# Fitting an antibody to a helical face of a host attachment protein

The antibody covered a largely helical surface of a host attachment protein from an Acidobacteriota bacterium, where charged side chains lay among hydrophobic ones. The binder was an Fv, made of the variable domains of a heavy chain (HC) and a light chain (LC). Every structure and every verdict on binding here was computed, and none came from an experiment.

Target sequence, possibly a single domain of the protein: MNHKVGIWIDHKKAVIVSASAGGVTAKTLESEVGPHARYSGPHDSGGEKKYEDRHDQHLDQYYDEVISQLGQPEALLIFGPGEAKLQLRERLSRSKILYERIVGIETTDKLTDPQIVAKVKEHYGIER

Starting antibody: VH: QVQLVQSGAEVKKPGSSVKVSCKASGYTSIFDDLNWVRQAPGQGLEWMGWIDFKFGLTYYNPKFKGRVTITADKSTSTAYMELSSLRSEDTAVYYCARKSLRTDMEYWGQGTTVTVSS VL: DIVMTQSPDSLAVSLGERATINCRSSQSVLGRFGINFLEWYQQKPGQPPKLLIYKASTRQSGVPDRFSGSGSGTDFTLTISSLQAEDVAVYYCFHDGPYTSTFGGGTKVEIK

Backbone model:
Amino acid sequence: MNHKVGIWIDHKKAVIVSASAGGVTAKTLESEVGPHARYSGPHDSGGEKKYEDRHDQHLDQYYDEVISQLGQPEALLIFGPGEAKLQLRERLSRSKILYERIVGIETTDKLTDPQIVAKVKEHYGIER
Amino acid sequence: QVQLVQSGAEVKKPGSSVKVSCKASGYTSIFDDLNWVRQAPGQGLEWMGWIDFKFGLTYYNPKFKGRVTITADKSTSTAYMELSSLRSEDTAVYYCARKSLRTDMEYWGQGTTVTVSS
Amino acid sequence: DIVMTQSPDSLAVSLGERATINCRSSQSVLGRFGINFLEWYQQKPGQPPKLLIYKASTRQSGVPDRFSGSGSGTDFTLTISSLQAEDVAVYYCFHDGPYTSTFGGGTKVEIK
Repeated sequence: MNHKVGIWIDHKKAVIVSASAGGVTAKTLESEVGPHARYSGPHDSGGEKKYEDRHDQHLDQYYDEVISQLGQPEALLIFGPGEAKLQLRERLSRSKILYERIVGIETTDKLTDPQIVAKVKEHYGIER
Repeated sequence: QVQLVQSGAEVKKPGSSVKVSCKASGYTSIFDDLNWVRQAPGQGLEWMGWIDFKFGLTYYNPKFKGRVTITADKSTSTAYMELSSLRSEDTAVYYCARKSLRTDMEYWGQGTTVTVSS
Repeated sequence: DIVMTQSPDSLAVSLGERATINCRSSQSVLGRFGINFLEWYQQKPGQPPKLLIYKASTRQSGVPDRFSGSGSGTDFTLTISSLQAEDVAVYYCFHDGPYTSTFGGGTKVEIK
């Protein structure tokens, strides 16, 4: 079973593209917008220390939900515009088998869903 | 709220087998793995093997080569470790341990004493 | 097989003083993306082990900040900056490998 996965991810959503013998599908997971998402901007200088010290449990839950949706991939590509891809990789390091199956981590601009699907197809050499 | 409860102490003769159970209570993630670790009296910890529940794969310490079998039954949330061809040096406390991605916590069972005497 | 060698085998330290435990692996435990897959466990008599440190230097939730881990590759250190009575235990380093894993031999810490 050749299950290959690509994930476009930022702190608001993840687009999971799965490629297998049956074709290519995509699923979107949205992060819950919590109090920590609102103080990630430069609007409150005092909040930055609290944000870093508290470690955002909502983001950990979001990453765990993303990981739960990957199935049993033989290859995993992670891409996106910001820090979320690295934070997801950090979370994945606790899963020995998934960690070993990461084939790339790439910075990209914000992409539309069709562009995300196209990038995953290109990476894995999938025709059509 | 996750607890790992292991089966009770066992006394076994050399050459027999033992099967230790480890039942999880509470909600578990599909990324949970389960390790088995033993400790002989007055000795250090020895890693025996693990099972990955997501992929259904098992890996073993080569020193036990063929004597250890780790299995799981998801319907009862119970894992098993079977050690065959028992010897007196297999006398130990046997632990199961899990990591849960949902809670970001590590959990250990209470231990199961297995005594192998001739 | 990676061999994990701890030193010393036992250590006596006065209350409030620093305890230092060393762990050496026969091969690098540095994994993909720069992560050292090295953990430290504490075991008190009659209890199962407890995870203190993972990824060589990250404290597990609920572990007091007097515990710290350092090192990379093959040489690692667990430091207890101010030993407390409840820290009397045996400490193990552990290589959390991608397929198989290995404990060190342990270091017994006692109060002098």

Residues are numbered sequentially along each chain, and binder residues carry the prefix HC or LC. The antibody's binding loops are called CDRs. Each variant was made from the best design so far and compared with it.

## CDR-L1 and the third loop of each chain

LC F33D, in CDR-L1, was predicted to impair binding. The phenylalanine had rested against the target's R89, Y99, I102 and I105, and with aspartate the complex could not be modelled reliably. A small, charged group probably made a poor cover for this mostly hydrophobic patch, even with an arginine nearby. The starting design was kept.

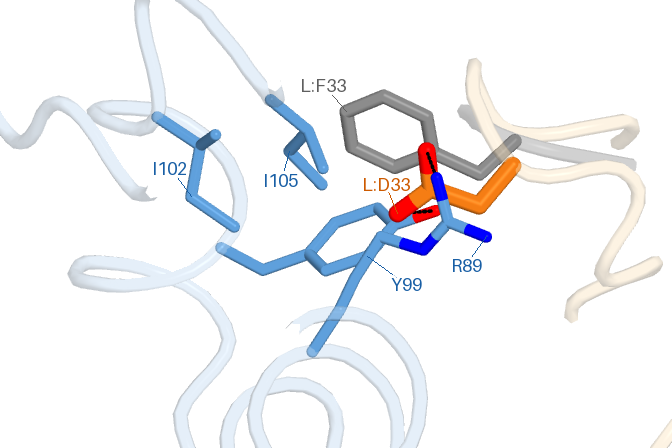
LC F33D beside target R89, Y99, I102 and I105, with the old side chain gray, the new one orange and target residues blue. These views use one predicted model apiece and draw its polar contacts as dashes; a bond that most other predictions lack is treated as absent in the text.

HC L101Y with LC G97S/P98I left the modelled interaction about as strong as before. In CDR-H3, the leucine had touched target R94 and made a backbone hydrogen bond to R91. Tyrosine gave up that bond, formed one to D64, and lay against D64, I67, R91 and R94. In CDR-L3, serine preserved the backbone bond to target K96, while isoleucine added K96 to the proline's contact with E100. LC D96 also settled against target K96. The extra contacts brought no net benefit, and the edits were dropped.

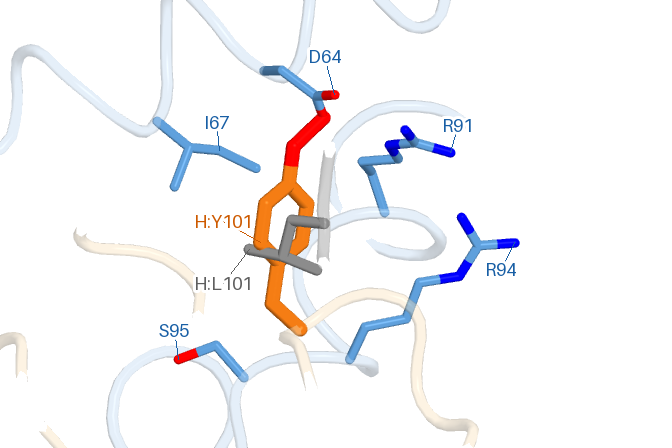
HC L101Y with target D64, I67, R91, R94 and S95.

## CDR-H2 and the loops around it

The modelled interaction got weaker with HC K54D. This CDR-H2 lysine had donated a hydrogen bond to the backbone of target G71, bonded to Q72 through its own backbone, and leaned on L98. No dependable pose emerged for the variant. Aspartate is short and cannot donate to a backbone carbonyl, so it may have lost both the bond to G71 and the reach to L98.

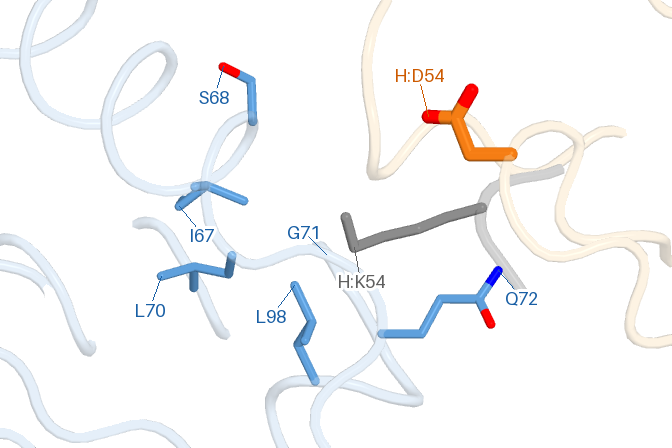
HC K54D near target I67, G71, Q72 and L98.

A large predicted loss followed HC F31Y with LC R32Y/P98Y. HC F31, in CDR-H1, had touched target I67, and LC P98 had touched E100. LC R32, in CDR-L1, had lain along Y99 and E100, hydrogen bonding to Y99 through its own backbone and to the backbones of E100 and I102. The variant's placement was too uncertain to read new contacts from, and this result alone could not show which tyrosine was responsible.

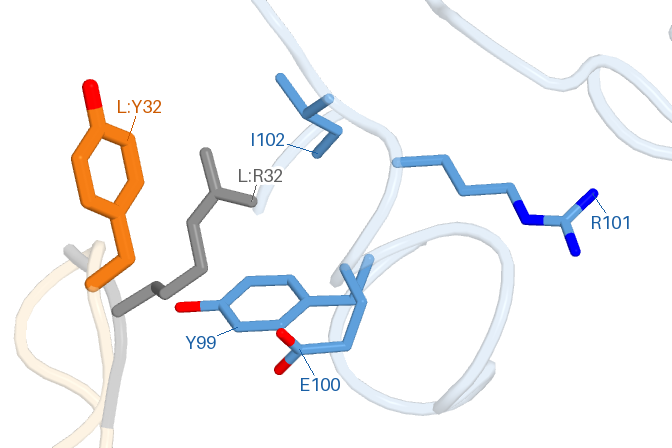
LC R32Y against target Y99, E100, R101 and I102.

HC F55K/L101T with LC F37L was predicted to diminish binding greatly. HC F55 had nestled among target Q72, I97, L98 and R101, HC L101 had met R91 and R94, and LC F37 had covered S93 and Y99. The model found no convincing arrangement afterward. Each edit removed hydrophobic bulk, and the lysine brought a positive charge near target R101. Any of these changes could have contributed.

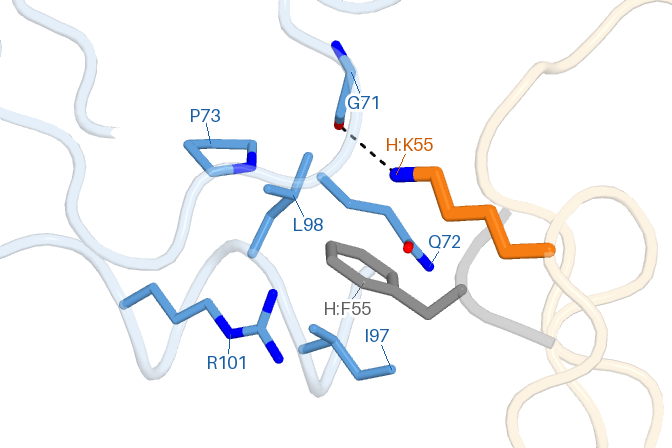
HC F55K among target Q72, I97, L98 and R101.

HC K54Y made little difference to predicted binding. Like lysine, tyrosine hydrogen bonded to the backbone of target G71 and touched L98. It also bonded to the I67 backbone and lay against I67 and G71, while the backbone bond to Q72 now came from HC F55. Read alongside the aspartate result, this suggested that reach and a hydrogen bond donor mattered more here than positive charge. The lysine stayed.

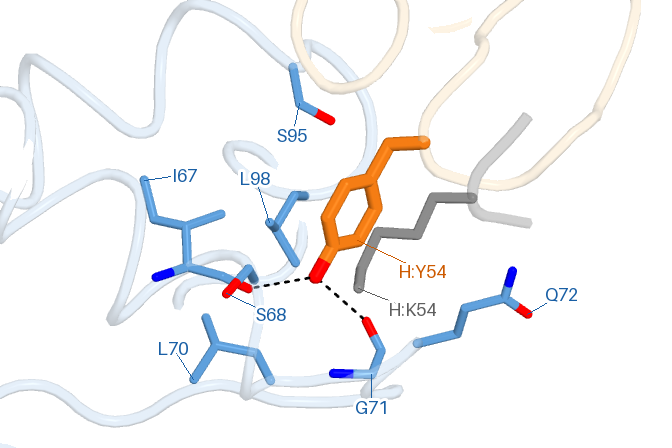
HC K54Y with target I67, G71, Q72 and L98.

The modelled interaction became much weaker with HC W50V/F55S/D104P. HC W50 had pressed against target K96 and I97, HC F55 had covered the neighbouring patch around I97 and L98, and HC D104 had formed a salt bridge with R94. The variant had no trustworthy pose. It stripped aromatic rings from around I97, removed a charge partner and put a rigid proline into CDR-H3, so the cost could not be assigned to one edit.

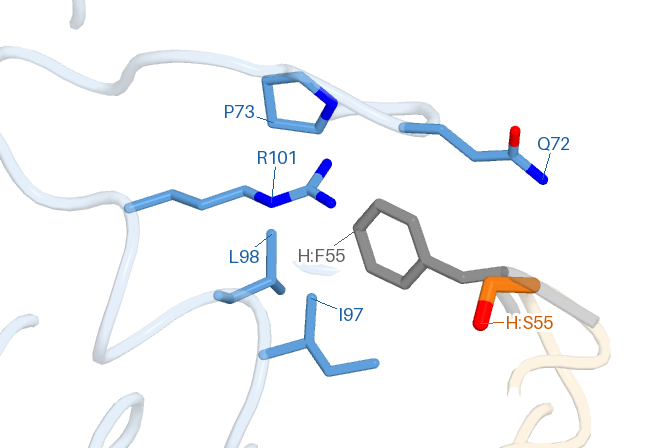
HC F55S beside target Q72, P73, I97, L98 and R101.

HC D52N/L57Q with LC R32D was predicted to impair binding severely. Both HC residues had touched target I97, and LC R32 had bonded to the backbones of E100 and I102. How the variant would sit remained unresolved. Aspartate would put a negative charge near E100 and those backbone carbonyls, and glutamine would make the cover over I97 more polar. Both were plausible causes, but neither was tested alone.

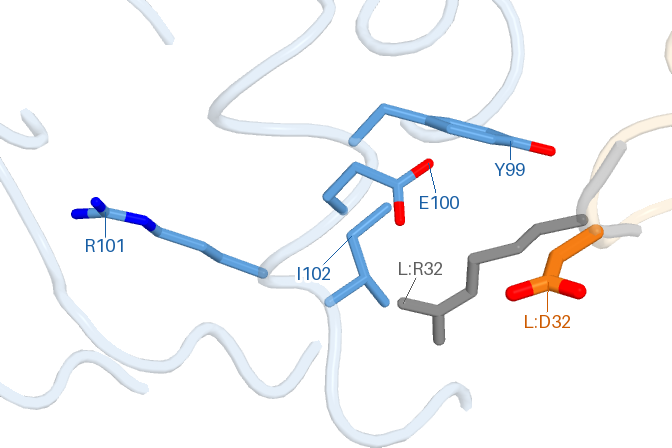
LC R32D near target Y99, E100, R101 and I102.

## CDR-L3 beside target K96 and E100

Predicted binding held roughly steady with LC P98L. Proline had touched only target E100, whereas leucine also reached K96 and I97. As with the earlier isoleucine, a branched aliphatic side chain seemed to fit without adding anything useful, and proline was retained.

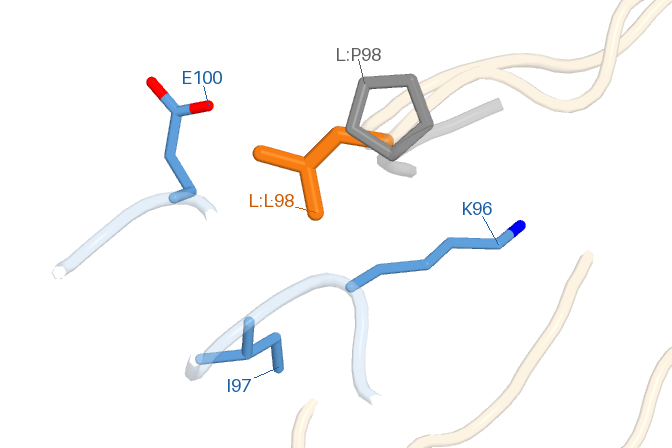
LC P98L with target K96, I97 and E100.

LC P98Y produced a large predicted loss. Where proline had sat against target E100, tyrosine left the model unable to place the antibody with confidence. The site apparently had room for leucine but not for a long, rigid aromatic side chain. This edit alone could therefore have accounted for the earlier result with three tyrosines, which said little about the other two.

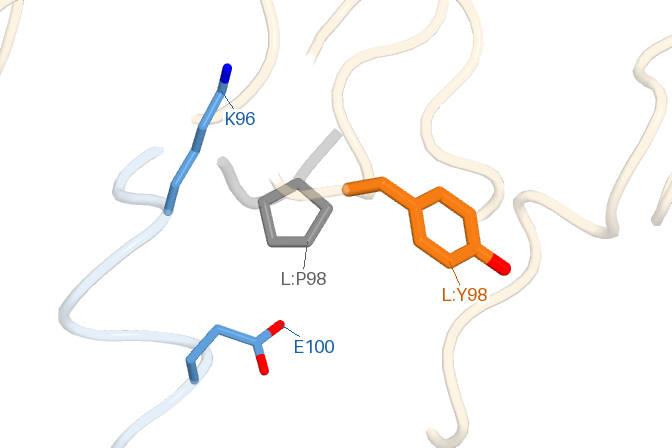
LC P98Y next to target K96 and E100.

## CDR-H1, CDR-H3 and the surface around target R94

HC F31Y/T103S with LC R32K was predicted to improve binding. HC Y31 kept the phenylalanine's contact with target I67, extended to D64 and R94, and hydrogen bonded to the D64 backbone. HC position 103 made no lasting target contact as either threonine or serine. LC K32 still lay along Y99 and E100 and bonded to the backbones of E100 and I102, although the backbone bond to Y99 was absent in this model. HC R102 came close to target R94, a potentially unfavorable pairing of like charges.

The tyrosine's wider reach might explain the predicted gain, but no variant separated the edits. All three were carried forward in the new best design so far.

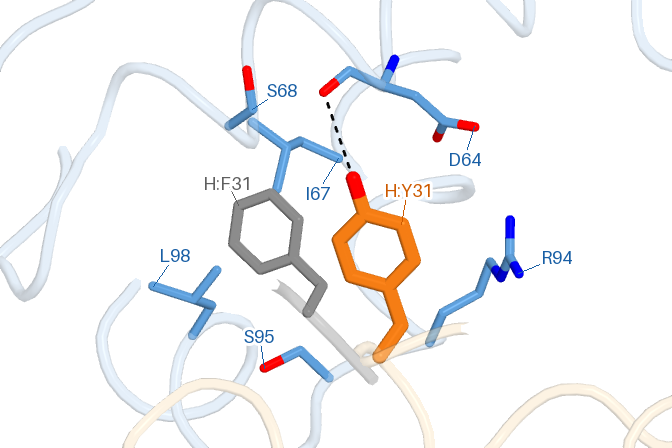
HC F31Y with target D64, I67, R94 and L98.

HC L101F was predicted to boost binding greatly. In the best design so far, the leucine had shifted to lie against target S93 and Y99. Phenylalanine instead sat against I67, R94 and S95 and made a backbone hydrogen bond to R94. Its neighbours adjusted: HC Y31 traded D64 and R94 for L98, HC K54 moved from L98 to G71, and HC F55 picked up target R101.

The ring probably filled the space between I67 and the long side chain of R94 better than leucine had. Tyrosine had reached a similar site without a predicted gain, but it had come with other edits and in a different background, so its hydroxyl could not be blamed. HC L101F was carried forward.

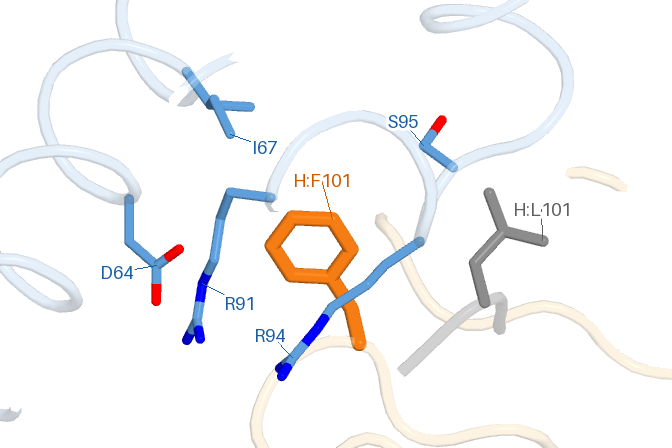
HC L101F among target D64, I67, R91, R94 and S95.

With HC T28I, the modelled interaction got much weaker. Neither threonine nor isoleucine at this CDR-H1 position touched the target consistently, so the contacts did not explain the result. An effect on loop shape was possible, and the threonine was kept.

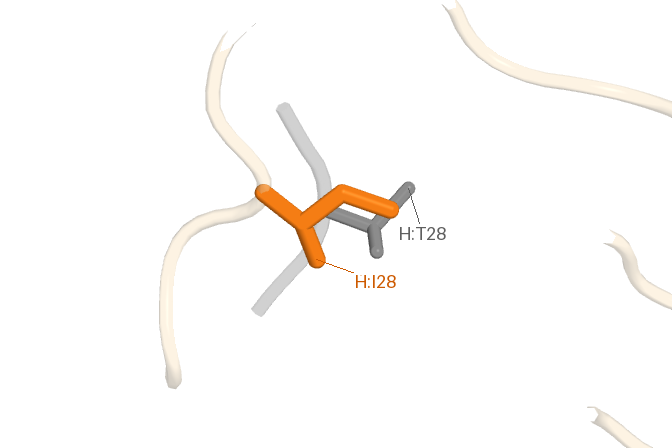
HC T28I, with no target residue near enough to be drawn.

## CDR-H2 and CDR-L3 on either side of target I97

HC K54Y/L57I with LC P98L led to a large predicted loss. HC Y54 kept the lysine's contact with target G71 and backbone bond to Q72, adding a bond to the G71 backbone and contact with L98. HC L57 had only grazed target R101, and isoleucine made no steady contact. LC L98 again reached K96 and I97 as well as E100. Elsewhere, HC Y31 lost target L98, and HC F101 lost both S95 and its backbone bond to R94.

HC K54Y and LC P98L had each been neutral in the starting design. The cause might have been HC L57I, the combination, or the changed background, in which HC Y54 may have competed with HC Y31 for target L98. None of these edits was kept.

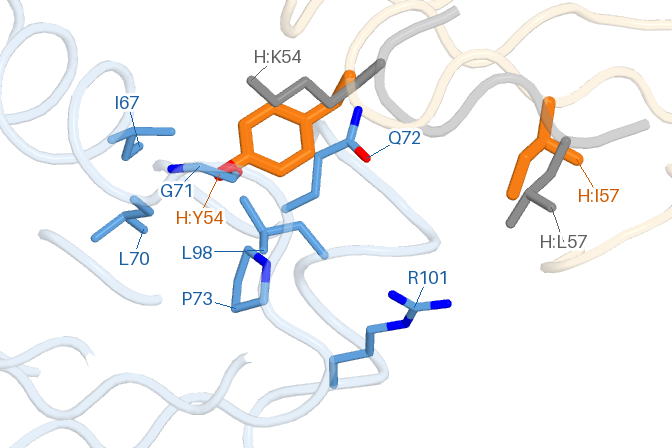
HC K54Y/L57I with target G71, Q72, L98 and R101.

LC G97A left predicted binding essentially unchanged. Glycine had made a backbone hydrogen bond to target K96, which alanine merely brushed. That bond appeared dispensable, and the earlier serine variant also suggested tolerance for small residues. The glycine stayed.

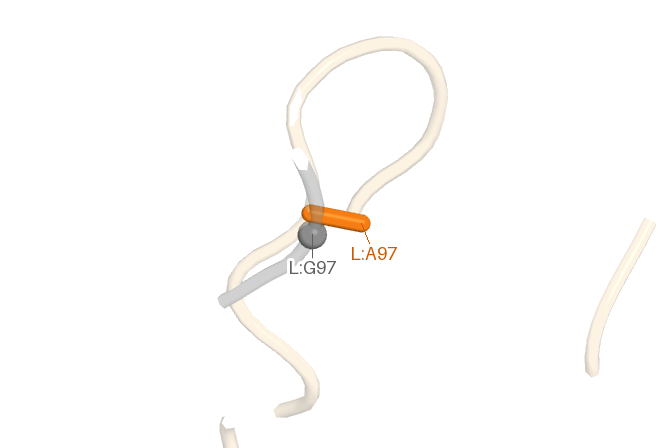
LC G97A, shown without target residues because none lay close enough.

## The whole interface

The best design overall carried HC F31Y/L101F/T103S and LC R32K. It had a confidently modelled interface and was predicted to bind far better than the starting antibody.

Final antibody: VH: QVQLVQSGAEVKKPGSSVKVSCKASGYTSIYDDLNWVRQAPGQGLEWMGWIDFKFGLTYYNPKFKGRVTITADKSTSTAYMELSSLRSEDTAVYYCARKSFRSDMEYWGQGTTVTVSS VL: DIVMTQSPDSLAVSLGERATINCRSSQSVLGKFGINFLEWYQQKPGQPPKLLIYKASTRQSGVPDRFSGSGSGTDFTLTISSLQAEDVAVYYCFHDGPYTSTFGGGTKVEIK

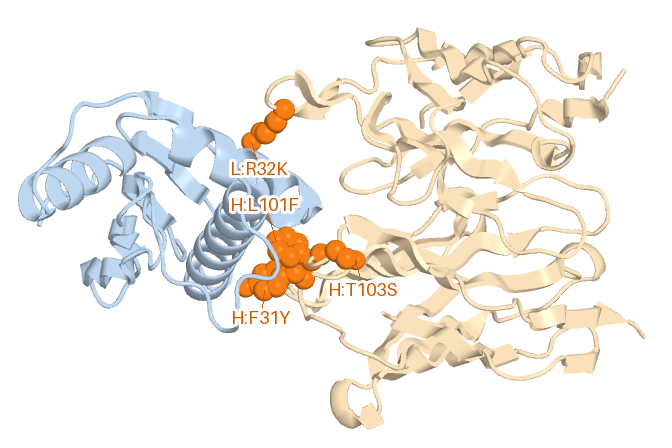
The final complex, with the target pale blue, the binder pale orange and side chains that differ from the start as orange spheres.

The predictions favored aromatic cover for this target's hydrophobic patches. The clearest cases were phenylalanine at HC 101, against I67, R94 and S95, and at LC 33, against R89, Y99, I102 and I105. HC Y31 covered I67 and L98, HC W50 and F55 flanked I97, and LC F37 lay on Y99, although these were only ever changed in combination.

Around those rings, the favored design paired charges: HC D104 with target R94, LC D96 with K96, and LC K55 with E90. It also placed long hydrogen bond donors near the target's backbone, with lysine at HC 54 beside G71 and Q72 and at LC 32 beside E100 and I102. LC 97 tolerated small residues, and LC 98 was best left as proline, with leucine neutral when tried alone.

The predictions argued against aspartate at LC 33 or HC 54, tyrosine at LC 98 and isoleucine at HC 28. They also argued for caution in stripping rings from around I97, and in assuming that edits neutral in one design would stay neutral when combined in another.